A nanobody has to grip a patch of bacterial protein that is greasy in places, charged in others, and in between offers little but the backbone of a loop. Which side chains suit each part? The target is a STAS domain-containing protein from Bacteria, possibly just one domain of it. Everything here, structures and binding outcomes alike, is computed; none of it is measured.

Target sequence: MVSITCEEHDGVIVMSVDGEFFLDSIDYAEEMWKKQVAKRPKVIGINCKNIKFVDSSAIGILVKFLHSAMRAHIEMIIYDLSGTILNVFKTAKLGNFFNIMNGKQFEKIYLQQGRRGPHKK

Starting nanobody: QVQLVESGGGLVQAGGSLRLSCAASGLAVSGYVLGWFRQAPGKEREFVAAITRGGFTLYADSVKGRFTISRDNSKNTQYLQMNSLKPEDTAVYYCAAIRRPFGNIEEYYDYWGQGTQVTVSS

Modelled complex:
Amino acid sequence: MVSITCEEHDGVIVMSVDGEFFLDSIDYAEEMWKKQVAKRPKVIGINCKNIKFVDSSAIGILVKFLHSAMRAHIEMIIYDLSGTILNVFKTAKLGNFFNIMNGKQFEKIYLQQGRRGPHKK
Amino acid sequence: QVQLVESGGGLVQAGGSLRLSCAASGLAVSGYVLGWFRQAPGKEREFVAAITRGGFTLYADSVKGRFTISRDNSKNTQYLQMNSLKPEDTAVYYCAAIRRPFGNIEEYYDYWGQGTQVTVSS
């Protein structure tokens, strides 16, 4: 089971996920995701620092979130995957679909800069 | 076949400005994270700036506030506006692109230009 906390930073939402991301967490994760999309952010970052394990259902819901973000014109970023989970993503070739980075880089790009961004369109 | 071609380099006095351009073919810049790097003689290549697909930017501390990265999707071109230039900005400048970052965008890119020289005299 996971706990999920959400923080808003001027058009950027961070969903911090803590625990074991299994089938029993999918409905809760989807409910939280829909609440964030409804706020119409420019970016949703999934903070994975404290995720201990994922299974195929967790990967499946992340793919569903990706399609949801694309339709809503939201940039979805996954960050701070543990070495073990990062290797699962590499082996499954999920880097072909997701934008993945470390948390220091996510903060530099999305959280510590002005929101007017040069040349957005 | 992807090609990135820099232009706009040259000689400029300290305190002056230059705008570098990087025209792309074989890729649509709108689908990429775009970056600039530079290499001074006898030094390692260093990160200068990047812009994400969504328009968020990242700058090296040494250029923050003086340089601006931008993209014009209709011209398939990225730019680096360099203001308040200093002699220590003298380097060959390279543009770069990566479709889906997997790791640190200050270090890894798939496609690179051949470089344009910028020389800042005192």

Residues are numbered sequentially along each chain, not by an antibody scheme. In the starting model, the nanobody's CDR2 lays Phe56 on target Val12, Val43 and Tyr110, and Leu58 on target Lys108 and Ile109. Its CDR3 runs along the target loop around Asn96 to Ile100 and reaches Gln105 and Lys108.

## Design 1: F56D + N104Q

Problem: I'd be thankful to know whether F56D (CDR2) + N104Q (CDR3) is predicted to lose or gain affinity relative to the starting design.

Solution: It loses affinity, by a large predicted margin, so the start remains the current lead. Phe56 covers target Val12, Val43 and Tyr110, while Asn104 hydrogen-bonds to target Gln105. The model can't place either replacement reliably. An acid is a poor match for two valines, which probably contributes, though the two swaps aren't separated.

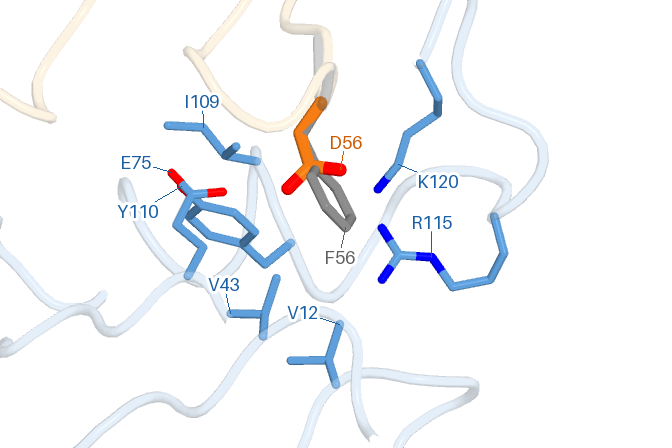
F56D, with the old side chain in gray, the new one in orange and target residues including Val12, Val43 and Tyr110 in blue, laid onto the earlier design's pose. Only one of the repeated predictions is pictured each time, with dashes for its possible hydrogen bonds; a bond that most other predictions lack is treated as absent in the text.

## Design 2: G55L + E106G

Problem: Is G55L (CDR2) + E106G (CDR3) predicted to be harmful or helpful?

Solution: Harmful, apparently, by a plain margin; the lead is unchanged. Gly55 has no steady contact with the target, but Glu106 forms a salt bridge with target Lys108. Glycine has no side chain to carry that charge, which may explain part of the loss. Neither new residue is placed with confidence, so the share due to Leu55 stays unknown.

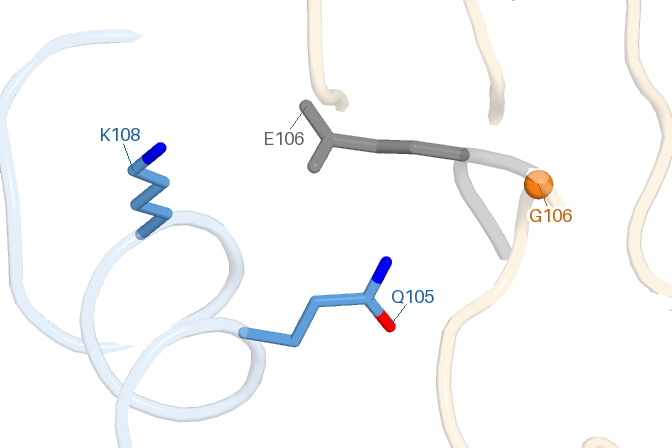
E106G beside target Gln105 and Lys108.

## Design 3: R100K + G103S

Problem: I'm deciding whether to order R100K + G103S, both in CDR3. Is it predicted to bind better or worse than the current lead?

Solution: Worse; predicted binding drops a long way, and the lead stays. Arg100 lies on target Asn96 and Phe97, and its side chain hydrogen-bonds to the backbone of Asn96. Gly103 pairs backbone to backbone with target Ile100. Lys100 keeps the positive charge, so charge alone doesn't seem to be enough. Both new residues lack a dependable position, and the blame can't be divided.

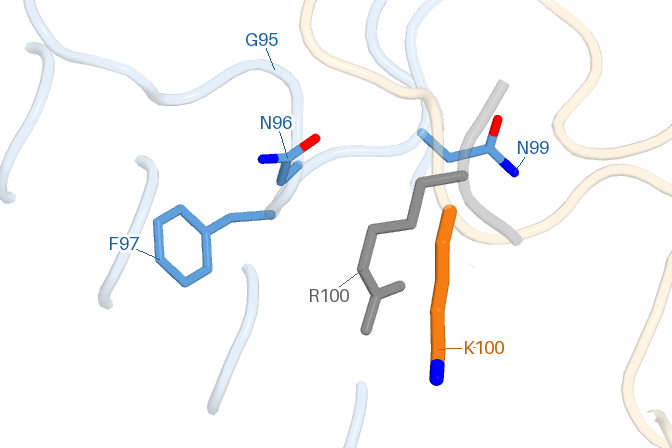
R100K near target Gly95, Asn96, Phe97 and Asn99.

## Design 4: V33T + P101V

Problem: In which direction does V33T (CDR1) + P101V (CDR3) push predicted binding?

Solution: Upward, by a plain margin, so this becomes the current lead. Residue 33 has no steady target contact before or after. Pro101 shares a backbone-to-backbone hydrogen bond with target Ile100; Val101 keeps it and adds a backbone hydrogen bond to target Asn99. Elsewhere, Thr52 and the backbone of Gly54 now hydrogen-bond to target Glu75, and Arg100 also reaches target Gly95. The added contacts fit the gain, but don't show which swap earns it.

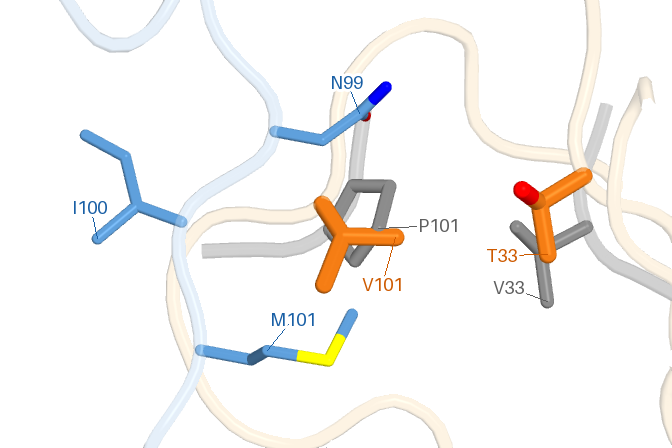
P101V and V33T, with target Asn99, Ile100 and Met101.

## Design 5: F102E + E106Y

Problem: Is F102E + E106Y, both in CDR3, expected to lose or gain affinity relative to the current lead?

Solution: It loses affinity, and the predicted loss is large; both swaps are dropped. Phe102 nestles against target Leu86, Lys90, Gly95 and Ile100. Glu106 now only grazes target Gln105 and Lys108. Putting an acid where a ring meets leucine and isoleucine is a likely cost, even with a lysine nearby. Neither replacement settles into a trustworthy pose, and Tyr106 may add to the damage.

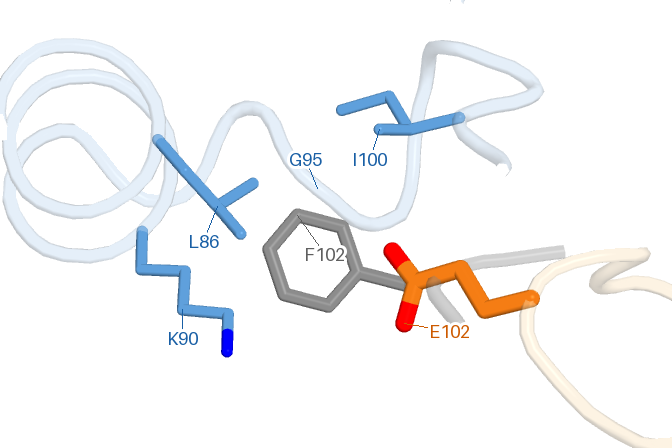
F102E among target Leu86, Lys90, Gly95 and Ile100.

## Design 6: T57V + G103H

Problem: Is T57V (CDR2) + G103H (CDR3) harmful or helpful, by prediction?

Solution: Harmful, apparently, and severely so; the lead holds. Thr57 makes a backbone hydrogen bond to target Gln113, and Gly103 still pairs with the backbone of target Ile100. The model loses track of both new residues. Histidine brings bulk where glycine has none, which may crowd the close backbone pairing, but Val57 can't be cleared.

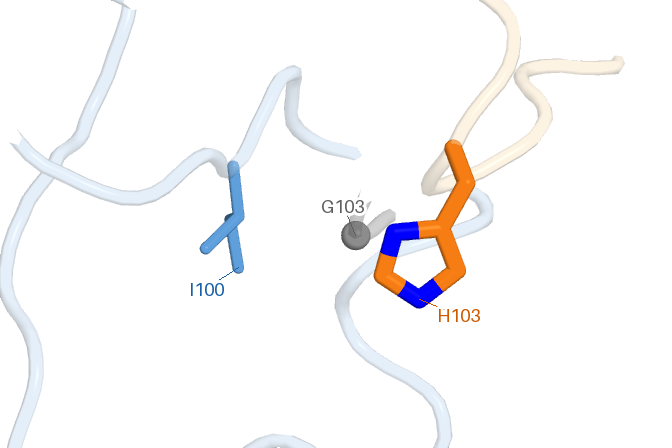
G103H beside target Ile100.

## Design 7: R100F + N104P

Problem: I'm weighing up R100F + N104P, both in CDR3. Is it predicted to bind better or worse than the current lead?

Solution: Worse; predicted binding falls sharply, and the lead is kept. Arg100 now spreads over target Gly95, Asn96, Phe97 and Phe98 and hydrogen-bonds to the backbone of Phe97. Asn104 holds target Gln105. Proline has no side-chain amide to replace asparagine's, a possible cause, but with no reliable pose for either new residue the two swaps can't be told apart.

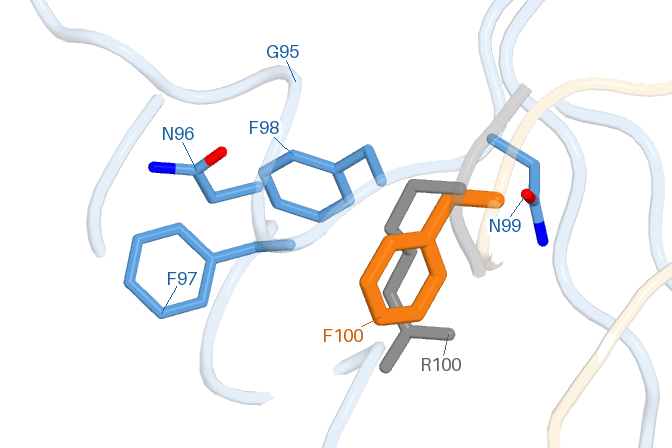
R100F, laid onto the earlier design's pose, near target Asn96, Phe97 and Phe98.

## Design 8: T57S + V101A

Problem: Which way does T57S (CDR2) + V101A (CDR3) move predicted binding?

Solution: Downward, and far; nothing is carried forward. Thr57 and Val101 both hold the target through their backbones, Thr57 at Gln113 and Val101 at Asn99 and Ile100. Serine and alanine could in principle make the same bonds, so the contacts alone don't explain the drop. Both replacements are smaller, which may matter, but neither is modelled with confidence.

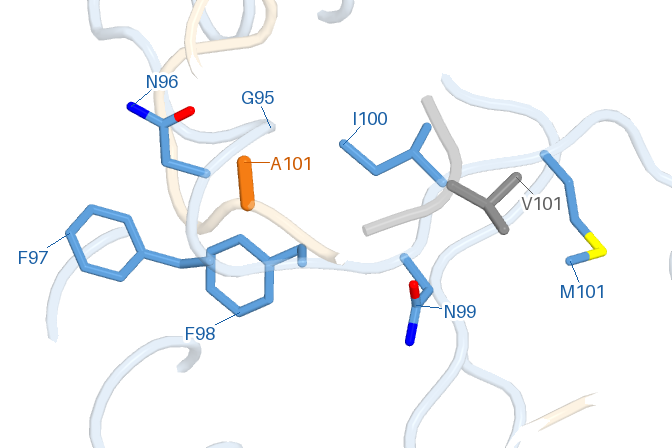
V101A, laid onto the earlier design's pose, with target Asn99, Ile100 and Met101 among the residues drawn.

## Design 9: R100W + G103P

Problem: Please tell me whether R100W + G103P, both in CDR3, is predicted to gain or lose affinity against the current lead.

Solution: It loses affinity, again by a large predicted margin, and the lead stays put. The contacts at risk are Arg100's hold on target Gly95 through Phe98 and Gly103's backbone pairing with target Ile100. Proline is bulkier and more rigid than glycine, so it is a plausible culprit. Neither new residue gets a convincing position, and Trp100 may share the blame.

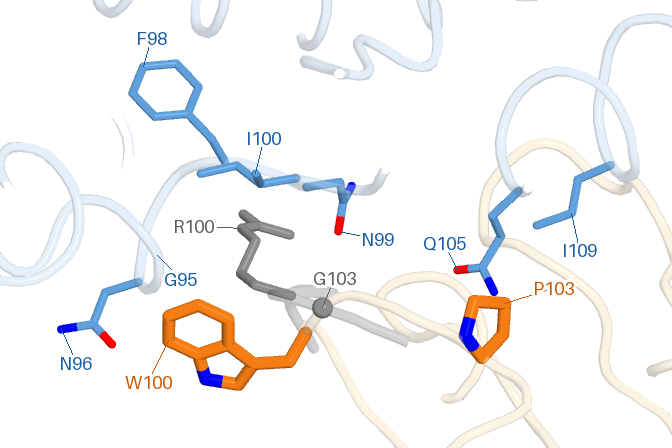
R100W and G103P, laid onto the earlier design's pose, with target Asn96, Phe98 and Ile100 among the residues drawn.

## Design 10: F56Q + R100Y

Problem: Is F56Q (CDR2) + R100Y (CDR3) predicted to help or to harm?

Solution: It harms, apparently, and heavily; the lead is unchanged. Here both new residues can be placed. Phe56 covers target Val12, Val43, Ile109, Tyr110 and Gln113, whereas Gln56 keeps only Tyr110. Tyr100 still lies on target Asn96, Phe97 and Phe98, but loses Gly95 and the hydrogen bond to Phe97's backbone. The larger loss of contact is at 56, where a polar side chain replaces a greasy ring, so that swap is the likelier cause, not a proven one.

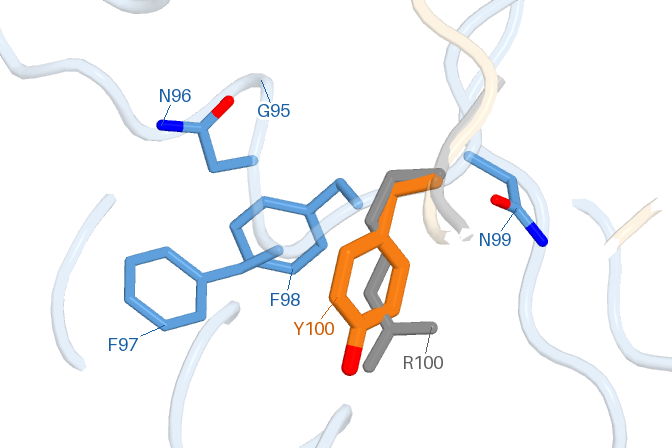
R100Y near target Asn96, Phe97 and Phe98.

## Design 11: G103I + I105T

Problem: Suppose G103I + I105T, both in CDR3, is up for ordering. Is it predicted to bind better or worse than the current lead?

Solution: Worse; predicted binding drops steeply, and neither swap is kept. Gly103 pairs with the backbone of target Ile100. Ile105 rests on target Gln105 and Ile109 and makes a backbone hydrogen bond to Gln105. The pair adds bulk at 103 and removes greasy surface at 105, and either could hurt. The model gives no firm position for the new residues.

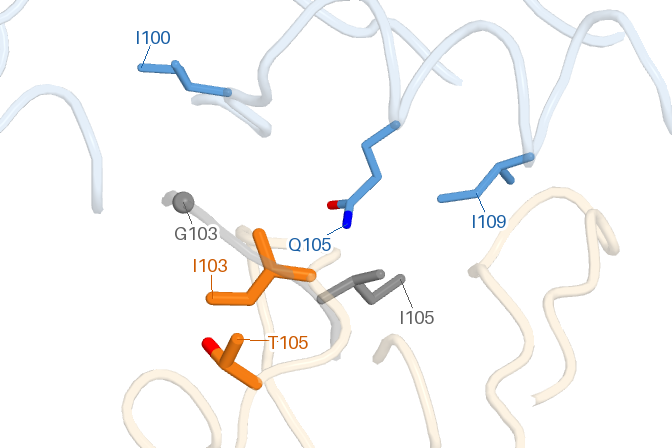
G103I and I105T, laid onto the earlier design's pose, with target Ile100, Gln105 and Ile109.

## Design 12: G54A + R100F

Problem: In which direction is G54A (CDR2) + R100F (CDR3) predicted to push binding?

Solution: Upward, plainly, and it becomes the current lead. Ala54 keeps the backbone hydrogen bond to target Glu75 and now also touches that residue. Phe100 gives up Gly95 and the hydrogen bond to Phe97's backbone, but stays on target Asn96, Phe97 and Phe98. An aromatic ring probably suits those two phenylalanines. R100F also appears in design 7, so that failure points towards N104P or the combination.

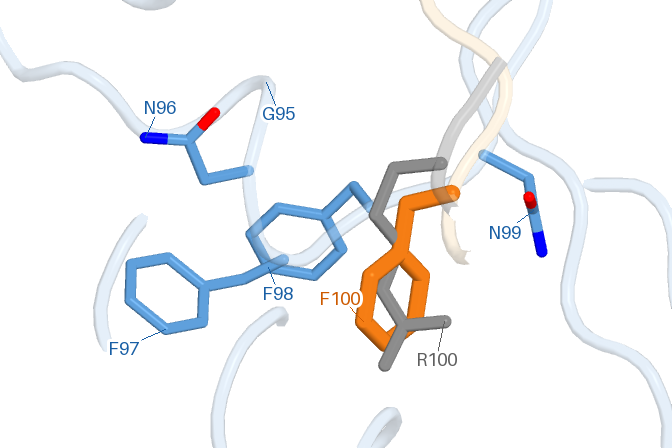
R100F near target Gly95, Asn96, Phe97, Phe98 and Asn99.

## Design 13: R99T + F100M

Problem: Does R99T + F100M, both in CDR3, lose or gain predicted affinity relative to the current lead?

Solution: It loses affinity, by a wide predicted margin, so the lead stays. Met100 touches the same target residues as Phe100: Asn96, Phe97 and Phe98. Arg99 only brushes target Met70 and Asn99, and Thr99 keeps just the Asn99 touch. These small differences don't account for so large a drop. Methionine's lack of an aromatic ring may play a part.

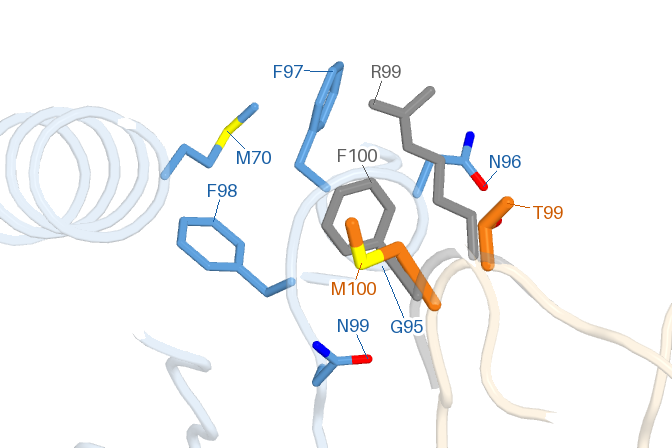
F100M and R99T, with target Met70, Asn96, Phe97, Phe98 and Asn99 among the residues drawn.

## Design 14: R99G + N104G

Problem: Is R99G + N104G, both in CDR3, harmful or helpful on prediction?

Solution: Harmful, apparently, and strongly; the lead is kept. Arg99 has only its light touch on target Met70 and Asn99 to lose, while Asn104 has its hydrogen bond to target Gln105. Glycine offers no side chain at either place, which may be the trouble. With both residues poorly placed, the model doesn't say which absence matters more.

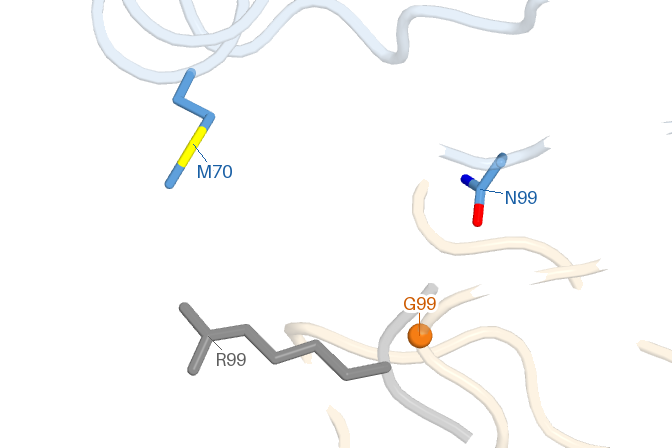
R99G near target Met70 and Asn99.

## Design 15: I98V + N104R

Problem: Would I98V + N104R, both in CDR3, be predicted to bind better or worse than the current lead?

Solution: Better; predicted binding improves plainly, and this is the new lead. Residue 98 has no steady target contact before or after. Arg104 gives up Asn104's hydrogen bond and merely skims target Gln105, but Glu106 now hydrogen-bonds to that same glutamine. That new bond may make up for the lost one, though the contacts don't isolate either swap.

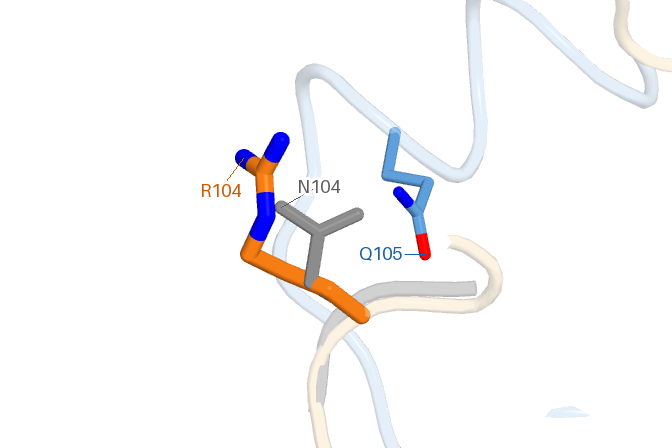
N104R beside target Gln105.

## The best design

Design 15 is the overall best, and its predicted binding is far better than the start's. It carries V33T, G54A, I98V, R100F, P101V and N104R.

Final nanobody: QVQLVESGGGLVQAGGSLRLSCAASGLAVSGYTLGWFRQAPGKEREFVAAITRAGFTLYADSVKGRFTISRDNSKNTQYLQMNSLKPEDTAVYYCAAVRFVFGRIEEYYDYWGQGTQVTVSS

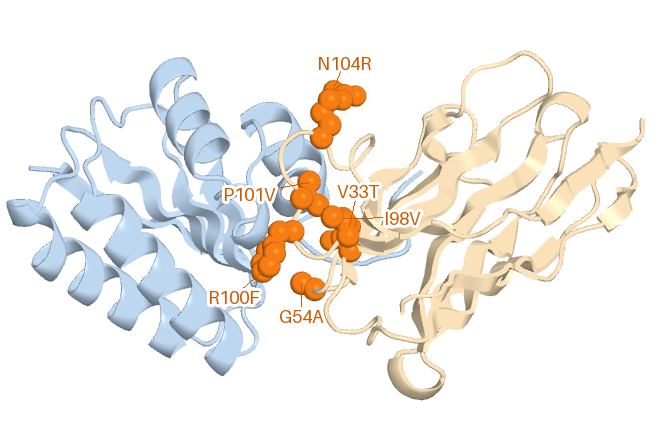
The whole final complex, with the target in pale blue, the binder in pale orange and the side chains that differ from the start as orange spheres.

## What does this target want from a binder?

The predictions favor a greasy ring at binder position 56, over target Val12, Val43, Ile109 and Tyr110; both designs with a polar residue there fall far behind. They also favor Phe102 against target Leu86 and Ile100, and greasy residues at 58 and 105 near target Ile109, though 58 is never varied and 102 and 105 are each changed only once, alongside another swap.

At 100, phenylalanine on target Phe97 and Phe98 does best, but only in the right company. Lysine, tryptophan, tyrosine and methionine all appear in losing pairs, so none is ruled out alone.

Along the target loop, backbone pairing counts. Glycine at 103 looks worth keeping: serine, histidine, proline and isoleucine all sit in designs that fall far behind, always with a partner. Valine at 101 is favored over proline, with the same caution. Small residues at 54 and threonine at 52 suit target Glu75, and Thr57 is best left alone.

Near target Gln105, position 104 tolerates arginine, while glutamine, proline and glycine appear only in losing pairs. Glu106 is worth keeping for its polar contacts, and Arg99 too, although its contacts don't show why. Above all, the predictions advise against putting charge or polarity on the greasy patches, or bulk at Gly103.